User: The target is (S)-ureidoglycine aminohydrolase cupin domain-containing protein.

Target sequence: MPGLIRKSFDSPEETRPFEDGKGQLQLVHMEGGGVGRATFEPGWKWSEHVKPIAQTDSCQAAHKGYFVSGRMKVVMDDGEEMEYGPGDFAVIPPGHDAWTVGDEACVVIDWQGFSDYAKR

Starting nanobody, numbered sequentially along the chain: QVQLVESGGGLVQAGGSLRLSCTASGRTFSLAMGAWFRQAPGKEREFLATVLRGGGRTYYMDSVKGRFTISRDKGKNTVYLQMDSLKPEDTAVYYCTAAKHFLGPYDYWGQGTQVTVSS

Predicted starting complex, target first:
Amino acid sequence: MPGLIRKSFDSPEETRPFEDGKGQLQLVHMEGGGVGRATFEPGWKWSEHVKPIAQTDSCQAAHKGYFVSGRMKVVMDDGEEMEYGPGDFAVIPPGHDAWTVGDEACVVIDWQGFSDYAKR
Amino acid sequence: QVQLVESGGGLVQAGGSLRLSCTASGRTFSLAMGAWFRQAPGKEREFLATVLRGGGRTYYMDSVKGRFTISRDKGKNTVYLQMDSLKPEDTAVYYCTAAKHFLGPYDYWGQGTQVTVSS
Repeated sequence: MPGLIRKSFDSPEETRPFEDGKGQLQLVHMEGGGVGRATFEPGWKWSEHVKPIAQTDSCQAAHKGYFVSGRMKVVMDDGEEMEYGPGDFAVIPPGHDAWTVGDEACVVIDWQGFSDYAKR
Repeated sequence: QVQLVESGGGLVQAGGSLRLSCTASGRTFSLAMGAWFRQAPGKEREFLATVLRGGGRTYYMDSVKGRFTISRDKGKNTVYLQMDSLKPEDTAVYYCTAAKHFLGPYDYWGQGTQVTVSS
């Protein structure tokens, strides 16, 4: 039987750095999959810093998360858009662009993008 | 469909070196990043290092930083893990992995290659 578990993003099980120093993704494995803390530095934009790597017209990852700090604008392929800020829960379907708004880093906890993390 | 095949594992004495290779086949141009994990018997799989498609950004866990170097070959679908100053604690099956999306799970995993470091 699993007991109490404690993990911290300050000692993550994996870190993925963004290009150009625009932030990072820190991952921990929890029961039922992974949870990430993403830090998007000011000036981060998916279509500038991720699109060249992904080679798709827009981000095709689905996200379910909580915005800890900072602000982010998301624009869906169909033109729907929303700005998220501290305290917001978000569901972001595939097919979008996004960027950090303002001079503060945007910090987001994301459960959906990593549901099968390290479960292989 | 992408397939990953590891090679270069084997038996080595403590303090020695090995170079692991991971060759990808299929639609590799859509892969955002490559990474190495390892798993020792009775332990959970451990992330070691990652490299982005562009080849410029890398990250290493503290347990291997300074001893292991991840790299990729331009023009080839190959990711390498150079392992120096090996310790018995590094004994494990080593897996290469790749993700289609930087903000997503590792979609592809190799079969693994055994590394055994004798004291």

Reply: Every structure and binding outcome here is a computed prediction, with no measured affinity behind it.

User: The binder's G54, in CDR2, has no steady target contact. What does G54->S do?

Reply: The design ranks better and becomes the running best. S54 packs against the target's P52, although the binder's R57 stops packing on target E19. A small side chain probably reaches surface that glycine cannot.

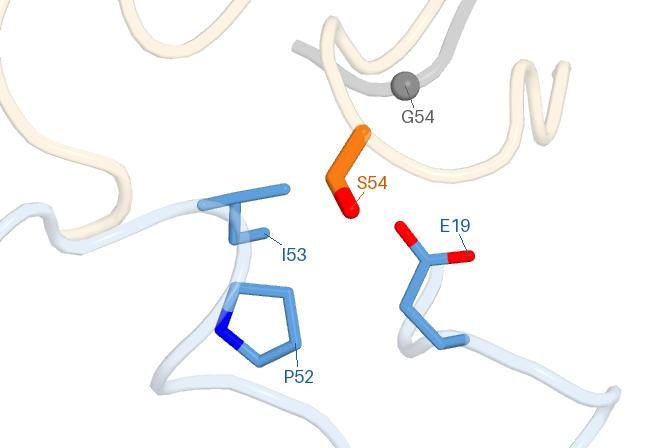
G54->S near target E19, P52 and I53, with the old side chain gray, the new one orange and target residues blue. Only one of the repeated predictions is pictured each time, with dashes for its possible hydrogen bonds; the discussion ignores those that don't recur across predictions.

User: In CDR1, A32 rests against the target's I53. How does A32->M fare?

Reply: It ranks worse and is dropped. M32 finds no steady contact, while the binder's R53 takes up target I53 and its R57 leaves target P17. Methionine may be too long to settle where alanine sits.

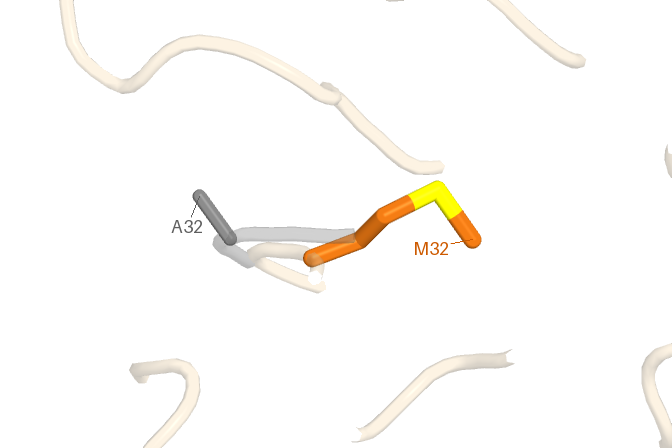
A32->M, with the old binder laid onto the new pose and no target residue close enough to draw.

User: Y106 in CDR3 packs on the target's E14 and hydrogen-bonds to it. What about Y106->L?

Reply: This is expected to reduce affinity, so tyrosine stays. Leucine still packs on E14, but it has no hydroxyl to offer the carboxylate. The missing hydrogen bond is the likely cost, which a new contact between binder F47 and target T15 does not offset.

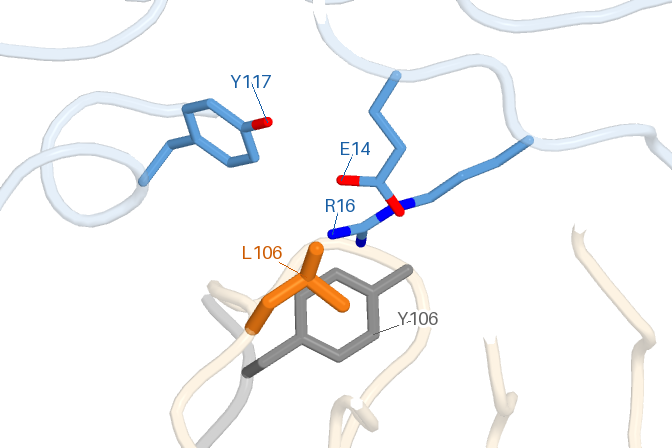
Y106->L beside target E14, R16 and Y117.

User: Back at A32, against the target's I53, what happens with A32->V?

Reply: The modelled interface improves, and V32 joins S54 in the running best. Valine keeps target I53 and adds Q55, though the binder's F102 slips off target P17. A short, branched side chain seems to fill this space in a way the longer methionine does not.

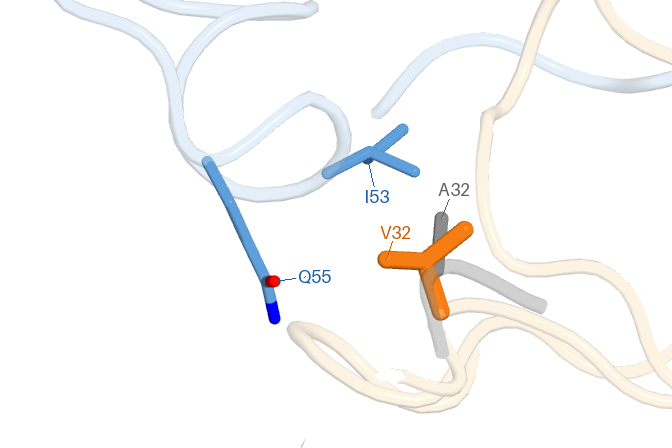
A32->V beside target I53 and Q55.

User: Consider F29->S/T50->N/T58->V/G104->E. F29 grazes the target's Q55, T50 its T15 and P17, and T58 its P17. The backbone of G104 hydrogen-bonds to target R16.

Reply: The design ranks far worse and is set aside. S29 and V58 have no steady contacts, and N50 only brushes target E14 and R16. E104 keeps the backbone bond and packs on target A61. The pose shifts, pulling the binder's L52 off target P17 and its S54 off P52. That lost CDR2 packing may matter, but no single substitution can be blamed.

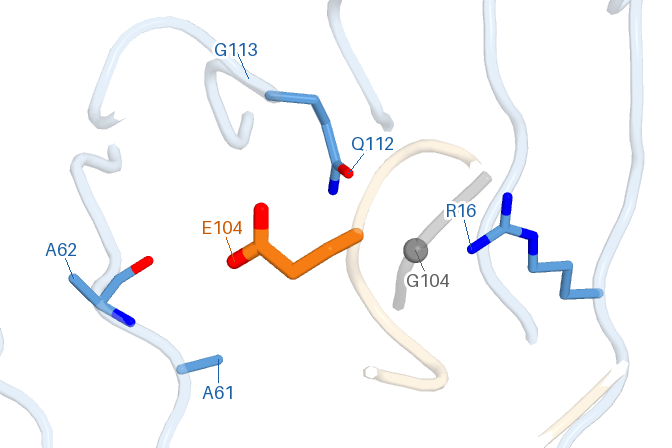
G104->E among target R16, A61, A62, Q112 and G113.

User: How about F29->L/Y59->N/P105->N/Y106->R? F29 skims the target's Q55, Y59 lies on its T15 and P17, and P105 on its D116 and Y117. Y106 hydrogen-bonds to target E14 and packs on E14 and R16.

Reply: This ranks far worse, leaving the running best unchanged. No reliable pose emerges, so there are no new contacts to read. Removing two interface tyrosines and a loop-stiffening proline could be too much at once, and R106 could repel the target's R16.

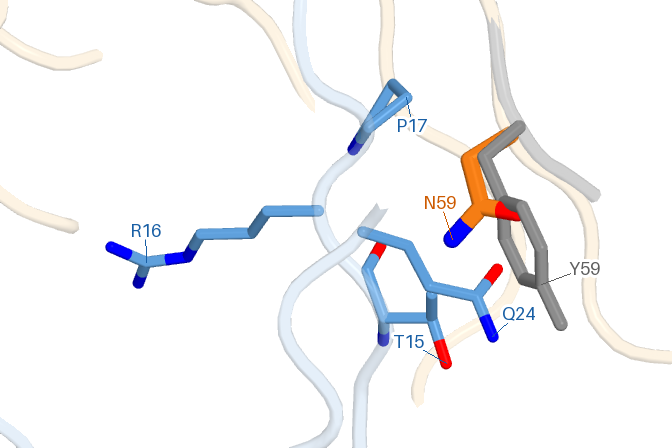
Y59->N near target T15, R16, P17 and Q24, with the variant laid onto the earlier design's pose.

User: M33 in CDR1 packs against the target's R16. What is the effect of M33->L?

Reply: The binder is predicted to bind much more weakly, so M33 stays. Leucine makes only glancing contact with R16, and in the shifted pose the binder's L52 and F102 both lose target I53. Flexible, unbranched methionine may fit along the arginine in a way that leucine cannot copy.

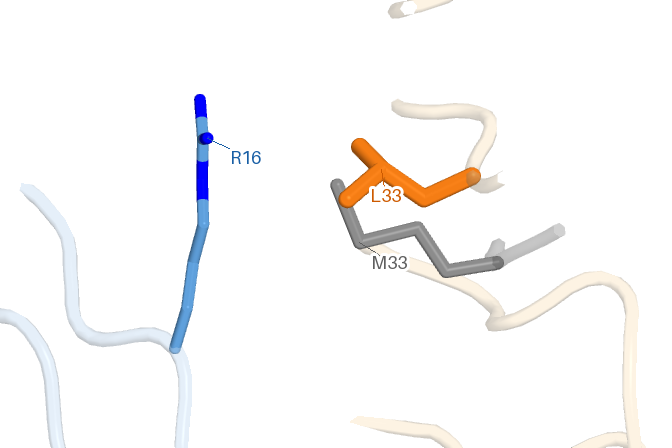
M33->L beside target R16.

User: P105 in CDR3 sits on the target's D116 and Y117. What comes of P105->L?

Reply: The modelled interface deteriorates, and proline is kept. L105 packs on target G33, G34 and Q112, with a backbone hydrogen bond to Q112. However, the binder shifts, and its L52 and R57 leave target P17 while S54 leaves P52. Proline may hold CDR3 in a shape that lets CDR2 engage as well.

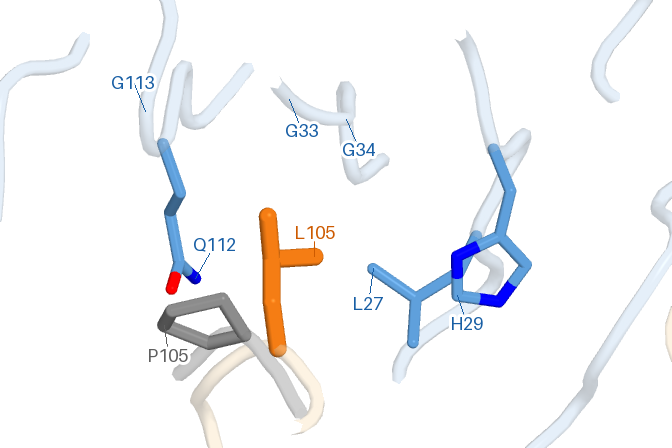
P105->L near target H29, G33, G34 and Q112, with the old binder laid onto the new pose.

User: Take F29->R/S30->D/L103->R/G104->A. F29 and S30 lightly touch the target's Q55, L103 packs on its F114, and G104 makes the backbone bond to its R16.

Reply: It ranks far worse and is discarded. The prediction settles on no dependable pose. Arginine at 103 would put a charge into a hydrophobic contact, and alanine could restrict the loop at 104, but neither effect can be separated from the CDR1 substitutions.

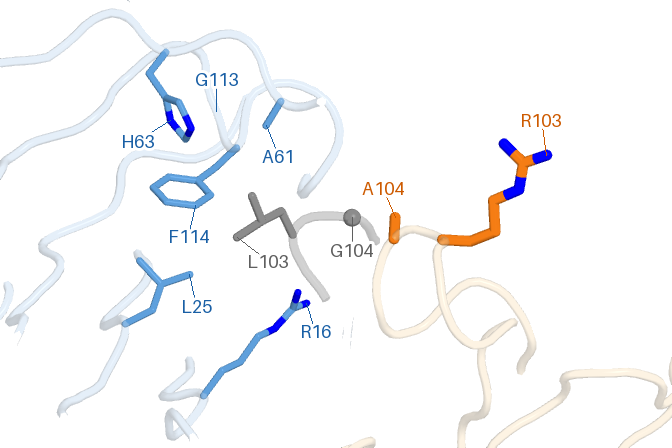
L103->R/G104->A near target R16, L25, H63 and F114, with the variant laid onto the earlier design's pose.

User: Within CDR2, L52 packs on the target's P17 and I53, S54 on its P52, and Y59 on its T15 and P17, while T58 grazes P17. What does L52->W/S54->W/T58->L/Y59->Q give?

Reply: A large reduction in affinity is expected, and none of it is kept. W52 packs on target R16 and P17, W54 and L58 have no steady partner, and Q59 hydrogen-bonds to the backbone of target T15. The binder's V32 also loses target I53. The tryptophans may be too bulky, or the ring at 59 may be missed.

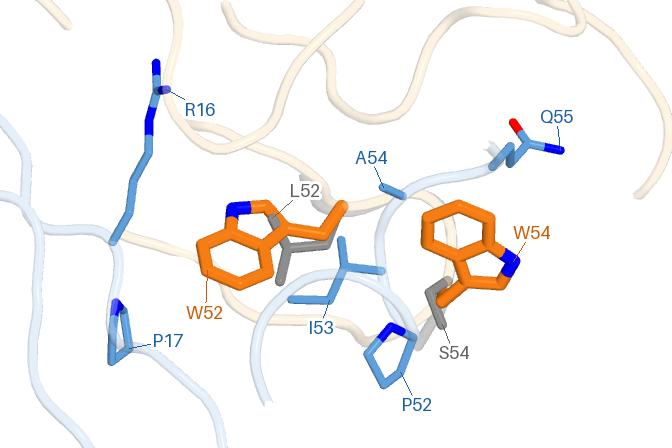
L52->W/S54->W near target R16, P17, P52 and I53, with the old binder laid onto the new pose.

User: And L52->I/S54->D/P105->S/Y106->F? L52 touches the target's P17 and I53, S54 its P52, and P105 its D116 and Y117. Y106 packs on target E14 and R16 and hydrogen-bonds to E14.

Reply: The running best holds, as this design ranks far worse. Without a trustworthy pose, the cause is uncertain. Phenylalanine lacks the hydroxyl that bonds to E14, and serine loosens the proline's constraint, both echoing the earlier single substitutions at those positions.

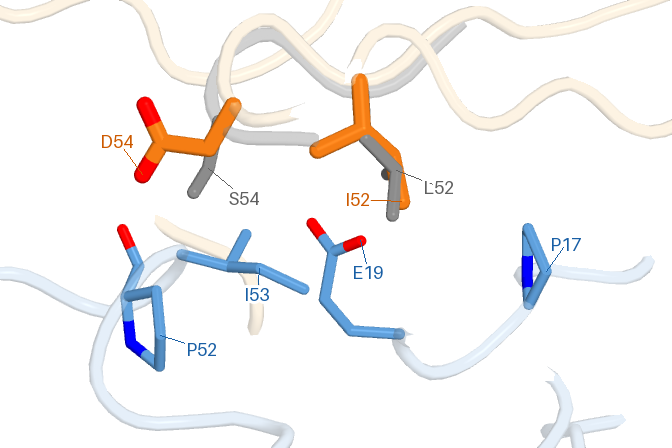
L52->I/S54->D near target P17, E19, P52 and I53, with the variant laid onto the earlier design's pose.

User: F102 in CDR3 packs on the target's R16, F18 and I53, and its backbone hydrogen-bonds to R16. How does F102->I do?

Reply: The modelled interface deteriorates sharply, so F102 remains. Isoleucine preserves the backbone bond but loses all of that packing, and CDR2 loses contacts with target P17 and P52. Hydrophobicity alone seems insufficient here, where the site probably needs an aromatic ring's reach and flat face.

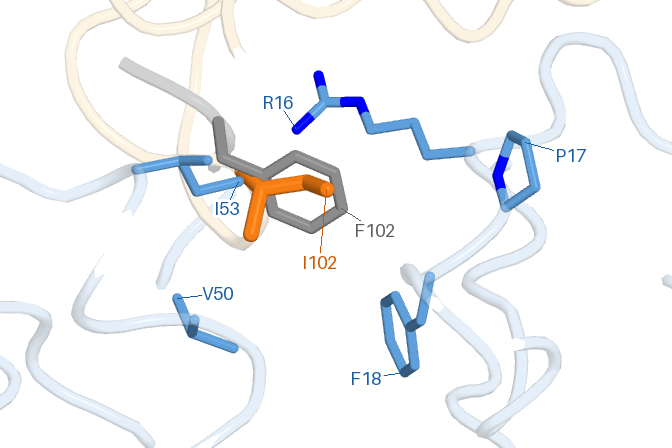
F102->I among target R16, P17, F18, V50 and I53.

User: What about F29->S/S54->A/F102->Y/L103->M? F29 brushes the target's Q55, S54 packs on its P52, and L103 on its F114. F102 contacts target R16, F18 and I53, with the backbone bond to R16.

Reply: The design is predicted to bind more tightly, and all four substitutions enter the running best. Y102 keeps the R16 bond, packs on target R16, P17, V50 and I53, and hydrogen-bonds to the P17 backbone. M103 packs on target F18, F40 and V50, and its backbone bonds to Q112. S29 and A54 have no steady contacts.

The pose shifts, bringing the binder's F37 onto target H29 and its Y59 onto E14, while its V32 and L52 lose their packing on I53. A better-anchored CDR3 plausibly outweighs those losses, though no substitution is isolated.

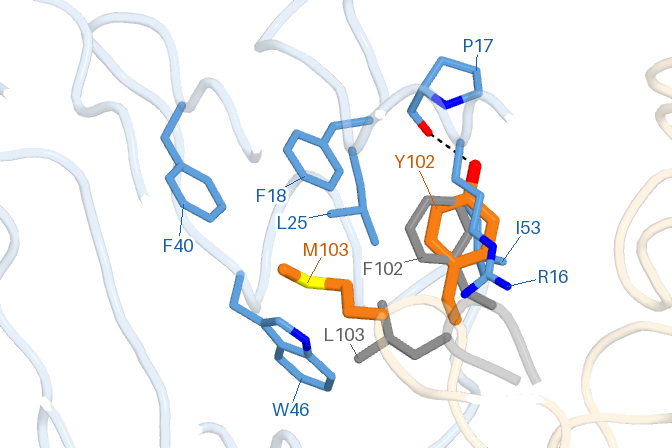
F102->Y/L103->M among target R16, P17, F18, F40 and I53.

User: The binder's Y59 now lies on the target's E14 and T15. What does Y59->L do?

Reply: It ranks far worse, and Y59 is retained. Leucine packs on target T15 and P17 instead, and the pose moves. The binder's F37 loses target H29, M103 loses F18 and P105 loses Q112. The broad ring may help set the binder's angle on this strand, which also fits the poor results of the designs carrying asparagine or glutamine here.

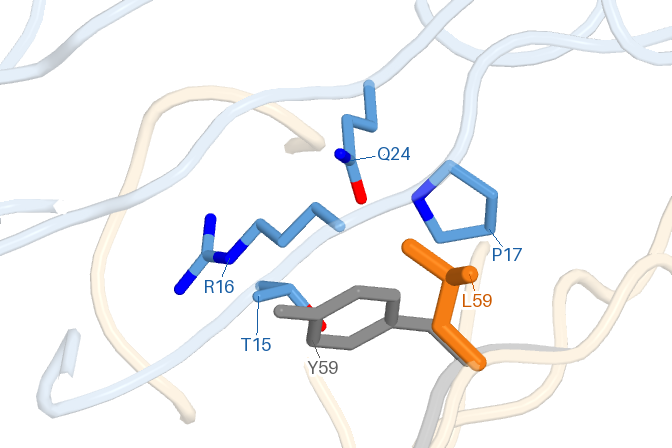
Y59->L near target T15, R16, P17 and Q24, with the old binder laid onto the new pose.

User: M33 still packs on the target's R16. How does M33->L fare in this background?

Reply: The binder is again predicted to bind much more weakly, so methionine stays. L33 does pack on R16 this time, but the pose shifts, separating binder F37 from target H29, Y59 from E14 and M103 from V50. Touching R16 is apparently not enough, and methionine's shape may be what lets the surrounding contacts form.

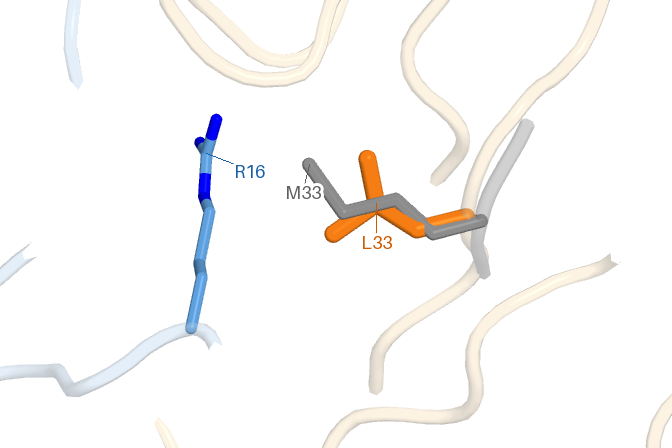
M33->L beside target R16, with the old binder laid onto the new pose.

User: G56 in CDR2 makes no steady contact with the target. What happens with G56->D?

Reply: The design ranks about the same, and the running best keeps glycine. D56 has no steady partner either, so its charge probably sits in solvent.

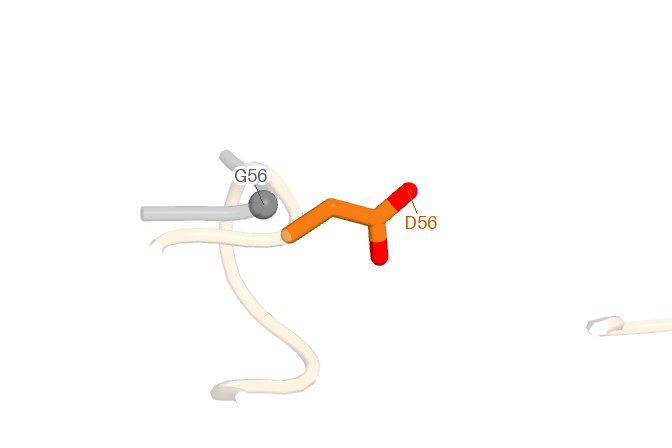
G56->D, with no target residue close enough to draw.

User: The binder's L52 now only grazes the target's I53. What about L52->I?

Reply: Predicted affinity is essentially unchanged, and leucine stays. Isoleucine touches I53 just as lightly, suggesting that branching matters little at this edge of the interface.

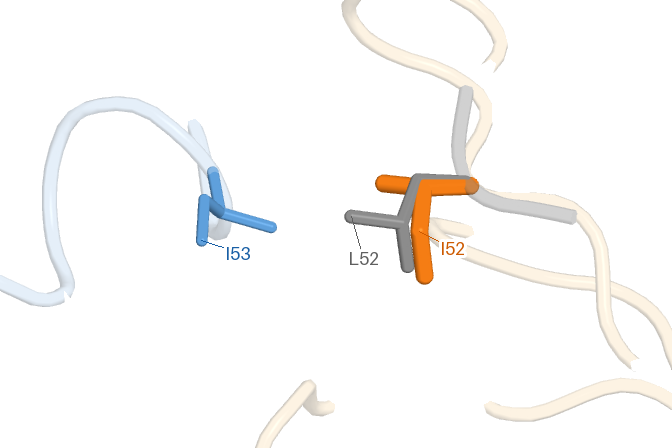
L52->I beside target I53.

User: Which design is best overall, and what does this target want from a binder?

Reply: The best carries F29->S/A32->V/G54->A/F102->Y/L103->M. It ranks far better than the start, and its predicted interface is moderately confident.

Final sequence: QVQLVESGGGLVQAGGSLRLSCTASGRTSSLVMGAWFRQAPGKEREFLATVLRAGGRTYYMDSVKGRFTISRDKGKNTVYLQMDSLKPEDTAVYYCTAAKHYMGPYDYWGQGTQVTVSS

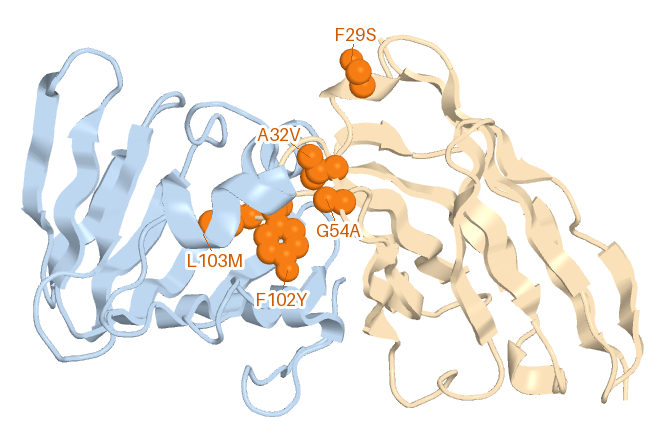
The whole final complex, with the target pale blue, the binder pale orange and the side chains that differ from the start as orange spheres.

The predictions favor a binder built around the target's stretch from E13 to E19, especially R16. CDR3 carries much of the interface, with backbone hydrogen bonds from 102 and 104 to R16. They favor an aromatic ring at 102, with tyrosine also bonding to target P17, and a hydrophobic side chain at 103, with methionine reaching target F18, F40 and V50. Proline suits 105, and tyrosine at 106 offers hydrogen bonds to target E14 and R16.

Outside CDR3, they favor methionine at 33 against target R16, tyrosine at 59 on target E14 and T15, and compact valine at 32. The binder's F37 and F47 add packing on target H29, while its E44 and R57 form salt bridges with target K7 and E19, though none of these was varied.

The predictions argue against replacing the rings at 59, 102 or 106 with aliphatic side chains, putting leucine at 33 or 105, or lengthening 32 to methionine. Bulky CDR2 residues and charges in CDR3 also look unfavorable, but that evidence comes only from combined substitutions.